# Reading a Minibinder Interface on an HMA Domain, Mutation by Mutation

The target is an HMA domain-containing protein from an Acidobacteriaceae bacterium, and the sequence shown may be one domain of it. The binder is a 76-residue minibinder.

Target sequence: MTKVDVTFKLSRSLTDDDLKNISRVHAVYGMFTVRVLPSGHELFLEYDAARLSPKEARATLEEHGIPLA

Starting design: QSAIRMKKLAKENMKGDHFSRINKKRSRIDDLEAEGAKENAKEIKQLEREIAMLEKKVRKVDAEIDALEALEKALQ

Modelled complex:
């Protein structure tokens, strides 16, 4: 297991539905921690680089409707 | 009504924490199996039991979210 963390900028404010979708990312194999940072404009992601490439990790967030910049 | 929504979000966060722990344990099991499943069978079985306990907690949180959604709908 190879833990990698990354912070993404968000392109818009998050709704309650967005927060539910962010929570659901945790069900994806290889996703460890997905959290909105206190600014409200950044998303922290910790994932297993042995399971997901950086490109796949970003794509997974986008597939869940998360508005990345 | 905003109190119900806040409780639902708190429970969604709890569910996310349980899944995070599950996923880390699954990744550990995969590593142990690759190293030697027979040699690591005891640790693998313990991790599987811990995952089962966490999955039970997820189902309980899901039921609590469902109950809060029913209450929220009843207040509309």
């Amino acid at each position: 297991m190879t833990k990698v963390d990354v912070t993404f900028k968000l392109s818009r404010s998050l709704t309650d539905d967005d927060l539910k979708n962010i929570s659901r990312v945790h069900a994806v194999y290889g996703m460890f921690t997905v959290r909105v940072l206190p600014s409200g404009h950044e998303l922290f992601l910790e994932y297993d680089a042995a399971r997901l490439s950086p490109k796949e990790a970003r794509a997974t967030l986008e597939e869940h409707g998360i508005p990345l910049a | 009504q905003s109190a119900i929504r806040m409780k639902k979000l708190a429970k969604e966060n709890m569910k996310g924490d349980h899944f995070s722990r599950i996923n880390k344990k699954r990744s550990r099991i995969d590593d142990l199996e690759a190293e030697g499943a027979k040699e690591n069978a005891k640790e693998i079985k313990q991790l599987e039991r811990e995952i089962a306990m966490l999955e039970k907690k997820v189902r309980k949180v899901d039921a609590e979210i469902d109950a809060l959604e029913a209450l929220e709908k009843a207040l509309q």

The binder's first helix does most of the work. Its F19 packs against the target's H26, and S20 and N23 use their side chains to hydrogen-bond to the target's backbone, S20 at F32 and N23 at H26 and M31. K24 pairs with E46 but also sits near K3, a like charge. S27 hydrogen-bonds to D48, D30 to Y29, and two more acids form salt bridges, D17 with R35 and D31 with R51. From the second helix, E69 reaches K20.

The structures are computed, not measured, and each effect reported below rests on how a structure prediction model scores the interface. The parent is the best design so far; a mutant replaces it only when predicted to be better.

## F19L

Does the F19->L mutant lose affinity for the target? No, predicted affinity is about the same, and the parent stays. Binder residue 19 packs on the target's H26 either way, probably because both side chains are hydrophobic. N23 no longer packs on F32, with no visible cost.

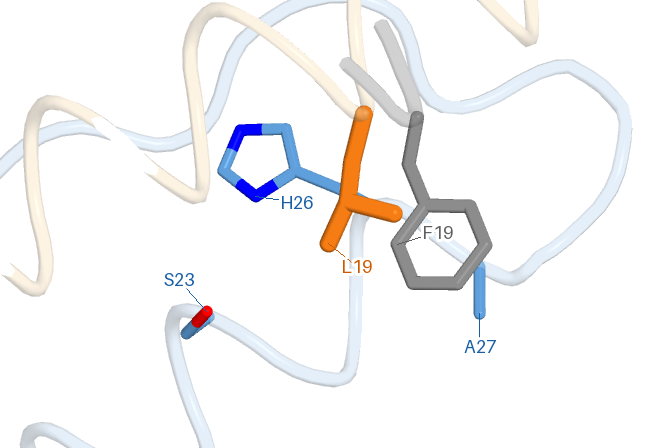
F19->L in close-up, with the old side chain gray, the new one orange and the target's S23, H26 and A27 blue. In every panel, a dashed line is a polar contact in that particular model; a bond that most other predictions lack is treated as absent in the text.

## F19Y and S27R

Say whether F19->Y with S27->R raises binding. It doesn't; the model predicts weaker binding, and the parent stays. The parent has F19 against H26 and S27 hydrogen-bonded to D48. The mutant's placement is too uncertain to read new contacts from. Arginine is far larger than serine, so crowding at 27 is a possible reason, but the pair can't be separated.

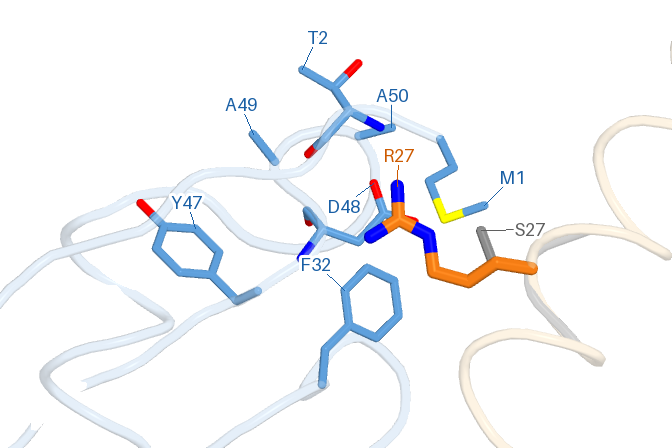
S27->R laid onto the parent's pose, near the target's M1, F32 and D48.

## F19V, N23Y and D30N

What's the effect of F19->V, N23->Y and D30->N on binding to the target? Negative, by prediction, so the parent is kept. Three contacts are put at risk: F19 on H26, N23's hydrogen bonds to the backbone of H26 and M31, and D30's hydrogen bond to Y29. The model gives no dependable pose for the mutant. Tyrosine is much bulkier than asparagine, which may hurt, yet any of the three could be responsible.

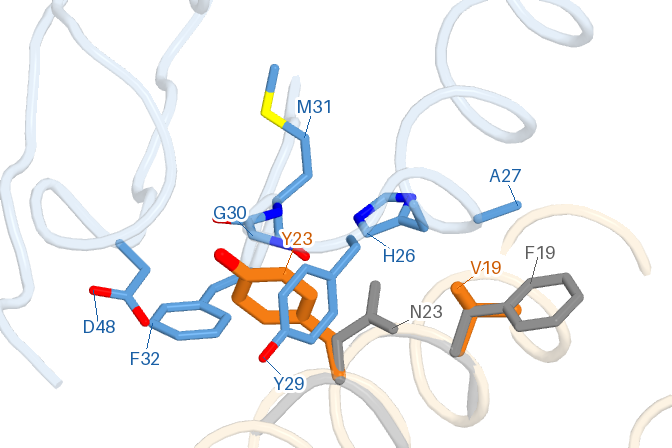
N23->Y and F19->V laid onto the parent's pose, near the target's H26, Y29, M31 and F32.

## F19K

Characterise the binding outcome of F19->K. Impaired binding, the model predicts, and the parent remains. This mutation is alone, so the loss belongs to position 19. Phenylalanine offers H26 a hydrophobic, aromatic face; lysine brings a positive charge instead, which likely suits that contact poorly. The mutant's own contacts can't be read with confidence.

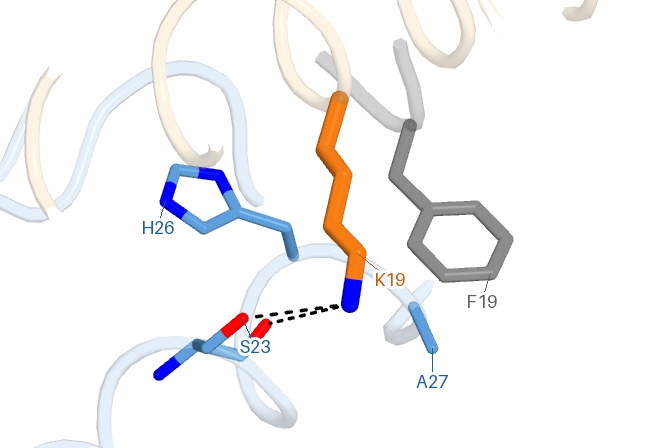
F19->K in close-up, with the target's S23, H26 and A27.

## S20F and K24V

Would swapping the parent for the S20->F, K24->V mutant improve our hit against the target? No, a predicted setback; the parent stays. S20 hydrogen-bonds to the backbone of F32, and K24 packs on F32 while pairing with E46. Neither new side chain can hydrogen-bond or carry charge, so lost polar contacts are a plausible reason. The pose is uncertain, and the two mutations share the blame.

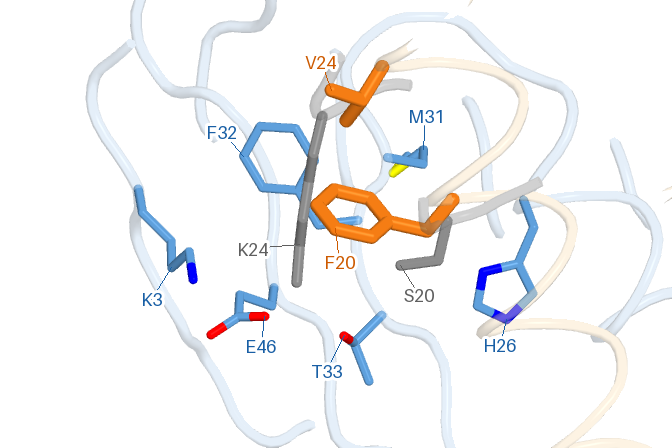
S20->F and K24->V in close-up, with the target's K3, H26, F32 and E46 among the residues drawn.

## K8L, K15A and K24Y

Does the K8->L, K15->A, K24->Y mutant lose affinity for the target? No, it is predicted to gain affinity, and it becomes the new parent. Y24 gives up the salt bridge with E46 but also the like charge near K3, and now packs on M1, K3 and F32. A broad aromatic ring may suit this patch better than lysine. Positions 8 and 15 make no steady target contact before or after. Elsewhere, N13 gains a hydrogen bond to S23, R26 packs on Y29 and S27 packs on F32. The gain belongs to the trio, since no mutant tests its members singly.

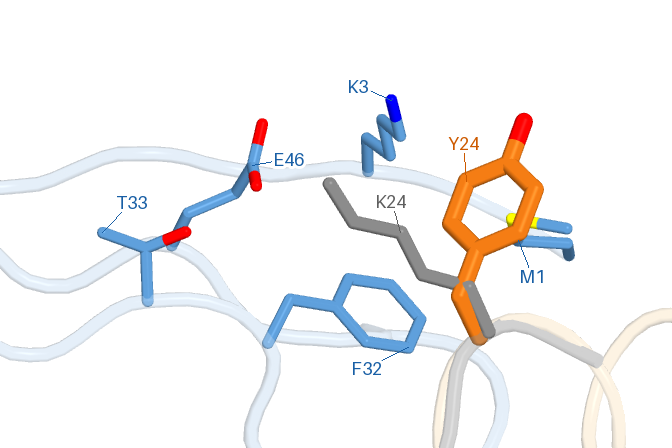
K24->Y in close-up, with the target's M1, K3, F32, T33 and E46.

## S27F

Say whether S27->F raises binding. It doesn't; predicted binding falls sharply, and the parent stays. S27 is small, packs on M1 and F32, and hydrogen-bonds to D48. Phenylalanine can't make that hydrogen bond with its side chain and needs far more room, which probably explains the loss. The mutant's pose is not reliable enough to show where the ring goes.

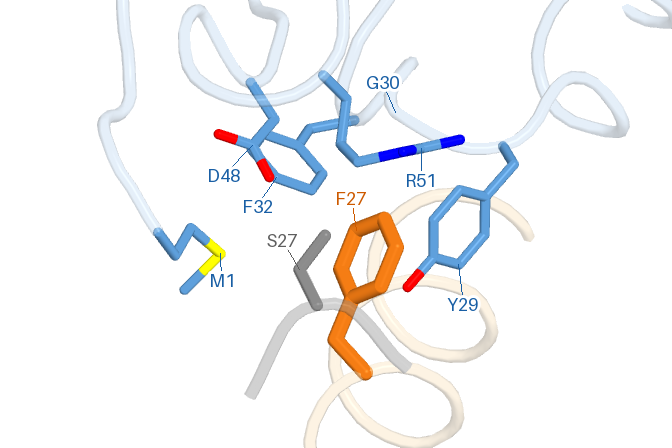
S27->F in close-up, with the target's M1, F32, D48 and R51 among the residues drawn.

## N23F

What's the effect of N23->F on binding to the target? Negative, and strongly so in the prediction; the parent is kept. In this parent N23's side chain hydrogen-bonds to the backbone of H26, V28 and M31, and also packs on F32. Phenylalanine has no polar group to replace those hydrogen bonds, the likeliest reason for the drop, though no trustworthy pose confirms it.

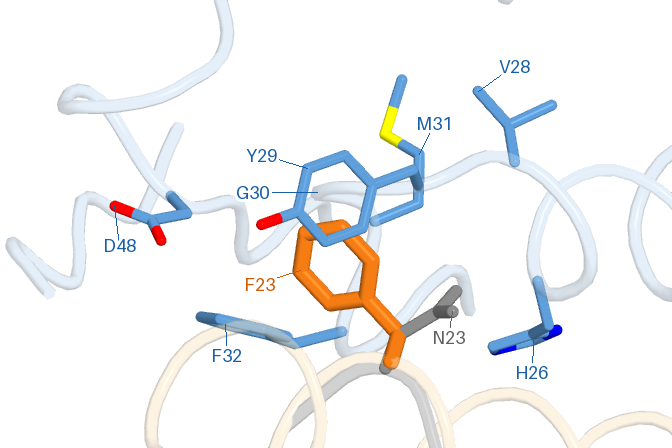
N23->F laid onto the parent's pose, near the target's H26, V28, M31 and F32.

## F19L, in the new parent

Characterise the binding outcome of F19->L, now tried beside Y24. Improved binding, by prediction, and the mutant becomes the parent. L19 packs on H26 and A27, just as F19 does here. The visible difference is at Y24, which gains a hydrogen bond to E46. That may contribute, but the contacts don't settle why a swap that was neutral in the starting design helps in this one.

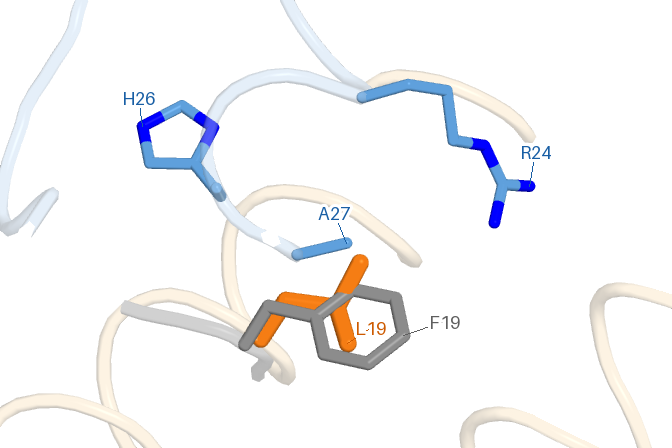
F19->L in close-up, with the target's R24, H26 and A27.

## R26E

Would swapping the parent for the R26->E mutant improve our hit against the target? No, a large predicted setback, and the parent stays. R26 packs on Y29, while E26 hardly reaches it. Glutamate is shorter and reverses the charge, so losing this contact is a reasonable suspect. N23 gains a hydrogen bond to the backbone of G30, but Y24 loses its bond to E46 and S27 its packing on M1.

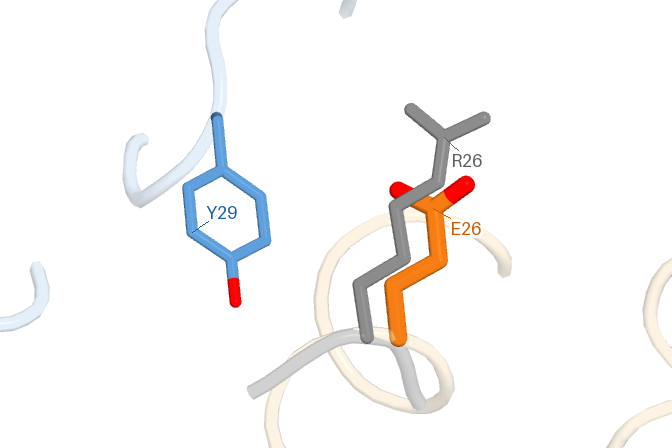
R26->E in close-up, with the target's Y29.

## E72R

Does the E72->R mutant lose affinity for the target? No, it gains affinity in the prediction and becomes the new parent. Residue 72 is on the second helix and has no steady target contact as glutamate or as arginine. The mutation turns a negative charge positive, but the contacts don't explain the gain.

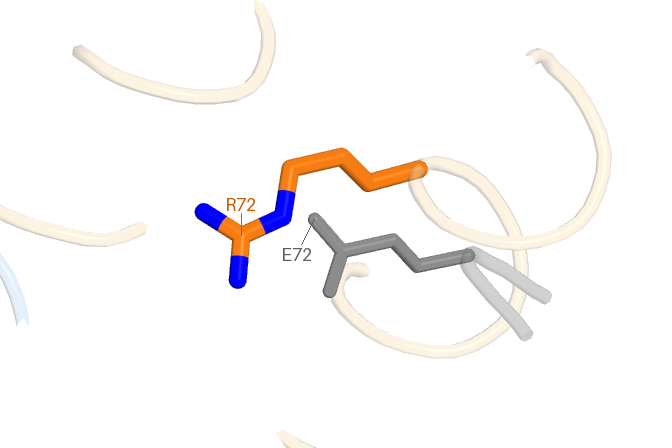
E72->R in close-up, with no target residue close enough to be drawn.

## E12I

Say whether E12->I raises binding. It does, according to the model, and the mutant is the next parent. E12 packs on K20 and forms a salt bridge with R24. I12 keeps the packing, gives up the salt bridge, and its backbone hydrogen-bonds to S23. Meanwhile R72 picks up a salt bridge with D16, opposite charges that should attract. The binder's L9 stops packing on the target's L19, and N23 on F32. The new contacts may outweigh those lost.

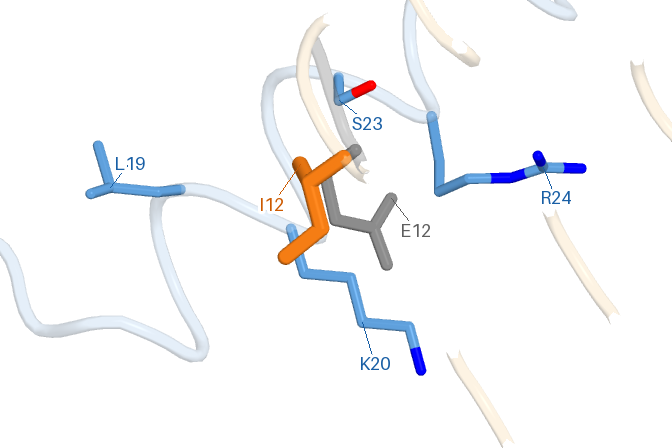
E12->I in close-up, with the target's L19, K20, S23 and R24.

## R5N, N23L and R72H

What's the effect of R5->N, N23->L and R72->H on binding to the target? Negative, with a large predicted loss; the parent stays. R5 and R72 both form salt bridges with D16, and N23 holds the backbone of H26, V28 and M31. Leucine's side chain can't hydrogen-bond, and asparagine carries no charge, so several anchors are probably weakened together. Their shares can't be told apart, and the pose is unreliable.

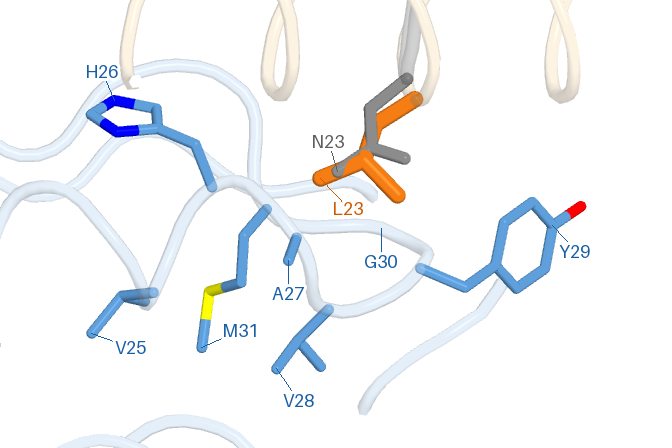
N23->L laid onto the parent's pose, near the target's H26, V28, Y29 and M31.

## Y24F and E69Q

Characterise the binding outcome of Y24->F with E69->Q. Impaired binding, and by a wide predicted margin; the parent remains. F24 packs on M1, K3 and F32 but, lacking tyrosine's hydroxyl, loses the hydrogen bond to E46. Q69 swaps a salt bridge with K20 for hydrogen bonds to D17 and K20. I65 and D66 gain contacts with K20, while R5 loses its packing on D16. Lost polar and charged contacts may explain the drop, but which mutation matters more is open.

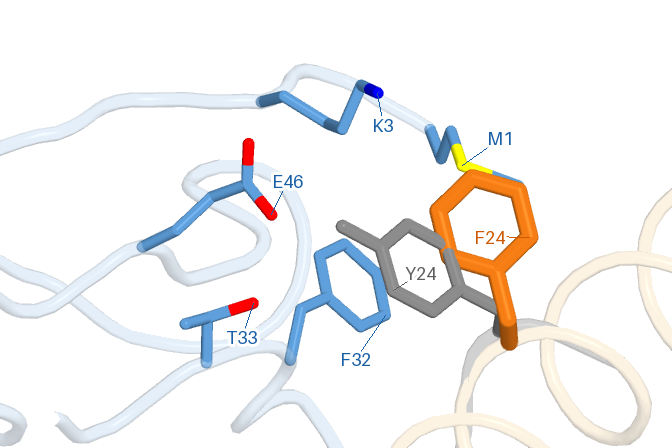
Y24->F in close-up, with the target's M1, K3, F32, T33 and E46.

## Q1S and N13A

Would swapping the parent for the Q1->S, N13->A mutant improve our hit against the target? Yes, a predicted improvement, and it becomes the parent. Neither position has a steady target contact before or after. L9 now packs on D16, but that alone hardly accounts for the gain, and the two mutations aren't separated.

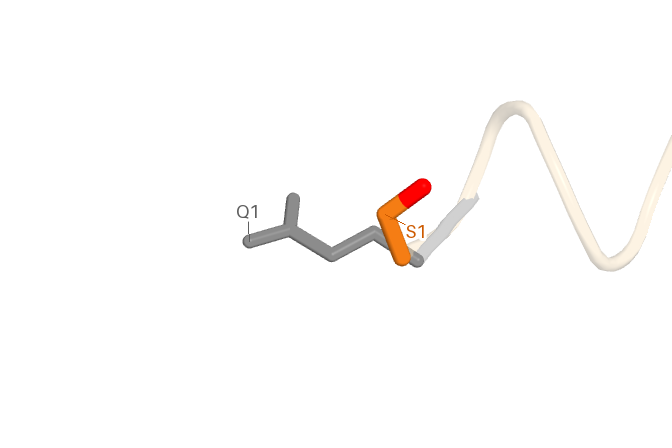
Q1->S in close-up, with no target residue close enough to be drawn.

## N23S

Does the N23->S mutant lose affinity for the target? No, predicted affinity is preserved, and the parent, with N23, stays. S23 still hydrogen-bonds to the backbone of H26, V28 and M31; only the packing on F32 goes, while Y24 now packs on K3. Serine is small and polar like asparagine, which probably lets it stand in.

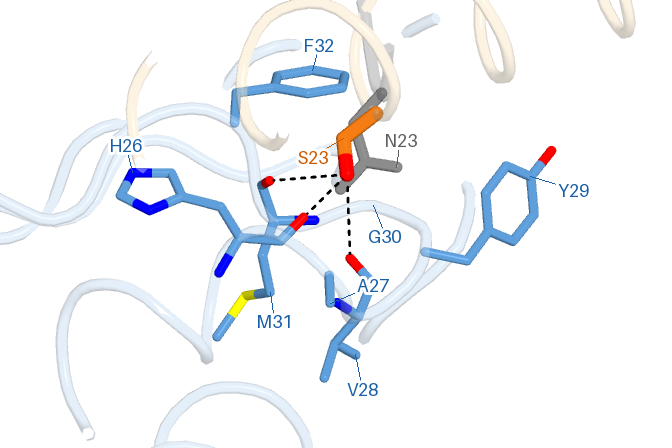
N23->S in close-up, with the target's H26, V28, M31 and F32 among the residues drawn.

## The best design

The overall best is the Q1->S, N13->A mutant, which also carries K8->L, E12->I, K15->A, F19->L, K24->Y and E72->R. It is predicted to be far better than the starting design.

Final design: SSAIRMKLLAKIAMAGDHLSRINYKRSRIDDLEAEGAKENAKEIKQLEREIAMLEKKVRKVDAEIDALEALRKALQ

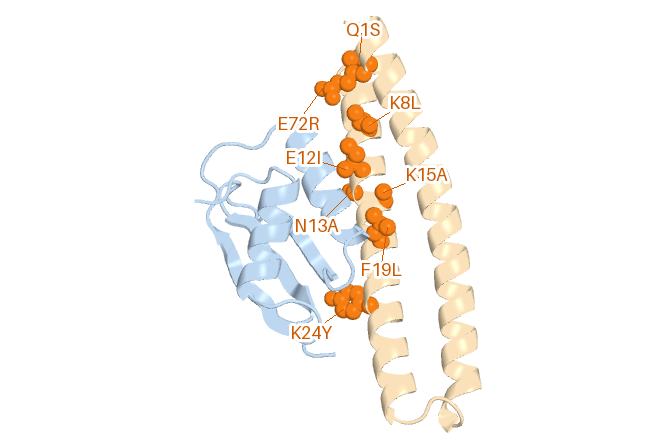
The whole final complex, target pale blue and binder pale orange, with side chains that differ from the start as orange spheres.

## What this target wants from a binder

The predictions favor a first helix with small polar side chains at 23 and 27. At 23, asparagine or serine can hold the backbone of H26, V28 and M31; phenylalanine fails alone, and tyrosine and leucine fail in company. At 27, serine meets D48, and bulk is best avoided.

Position 19 wants a hydrophobic side chain against H26. Leucine is the favored choice, and lysine is a poor one; valine and tyrosine fell only alongside other mutations. At 24, tyrosine both packs on F32 and reaches E46, though its rivals were never tested alone. Position 26 favors arginine against Y29, not glutamate, and position 12 accepts isoleucine beside K20.

Around the edge, charge should complement the target: arginines at 5 and 72 face D16, and E69 faces K20. The evidence for keeping R5 and E69 comes from combined mutations, as does that for S20 and D30, so it is weaker. Gains at positions without target contacts are a reminder that a contact list doesn't explain everything.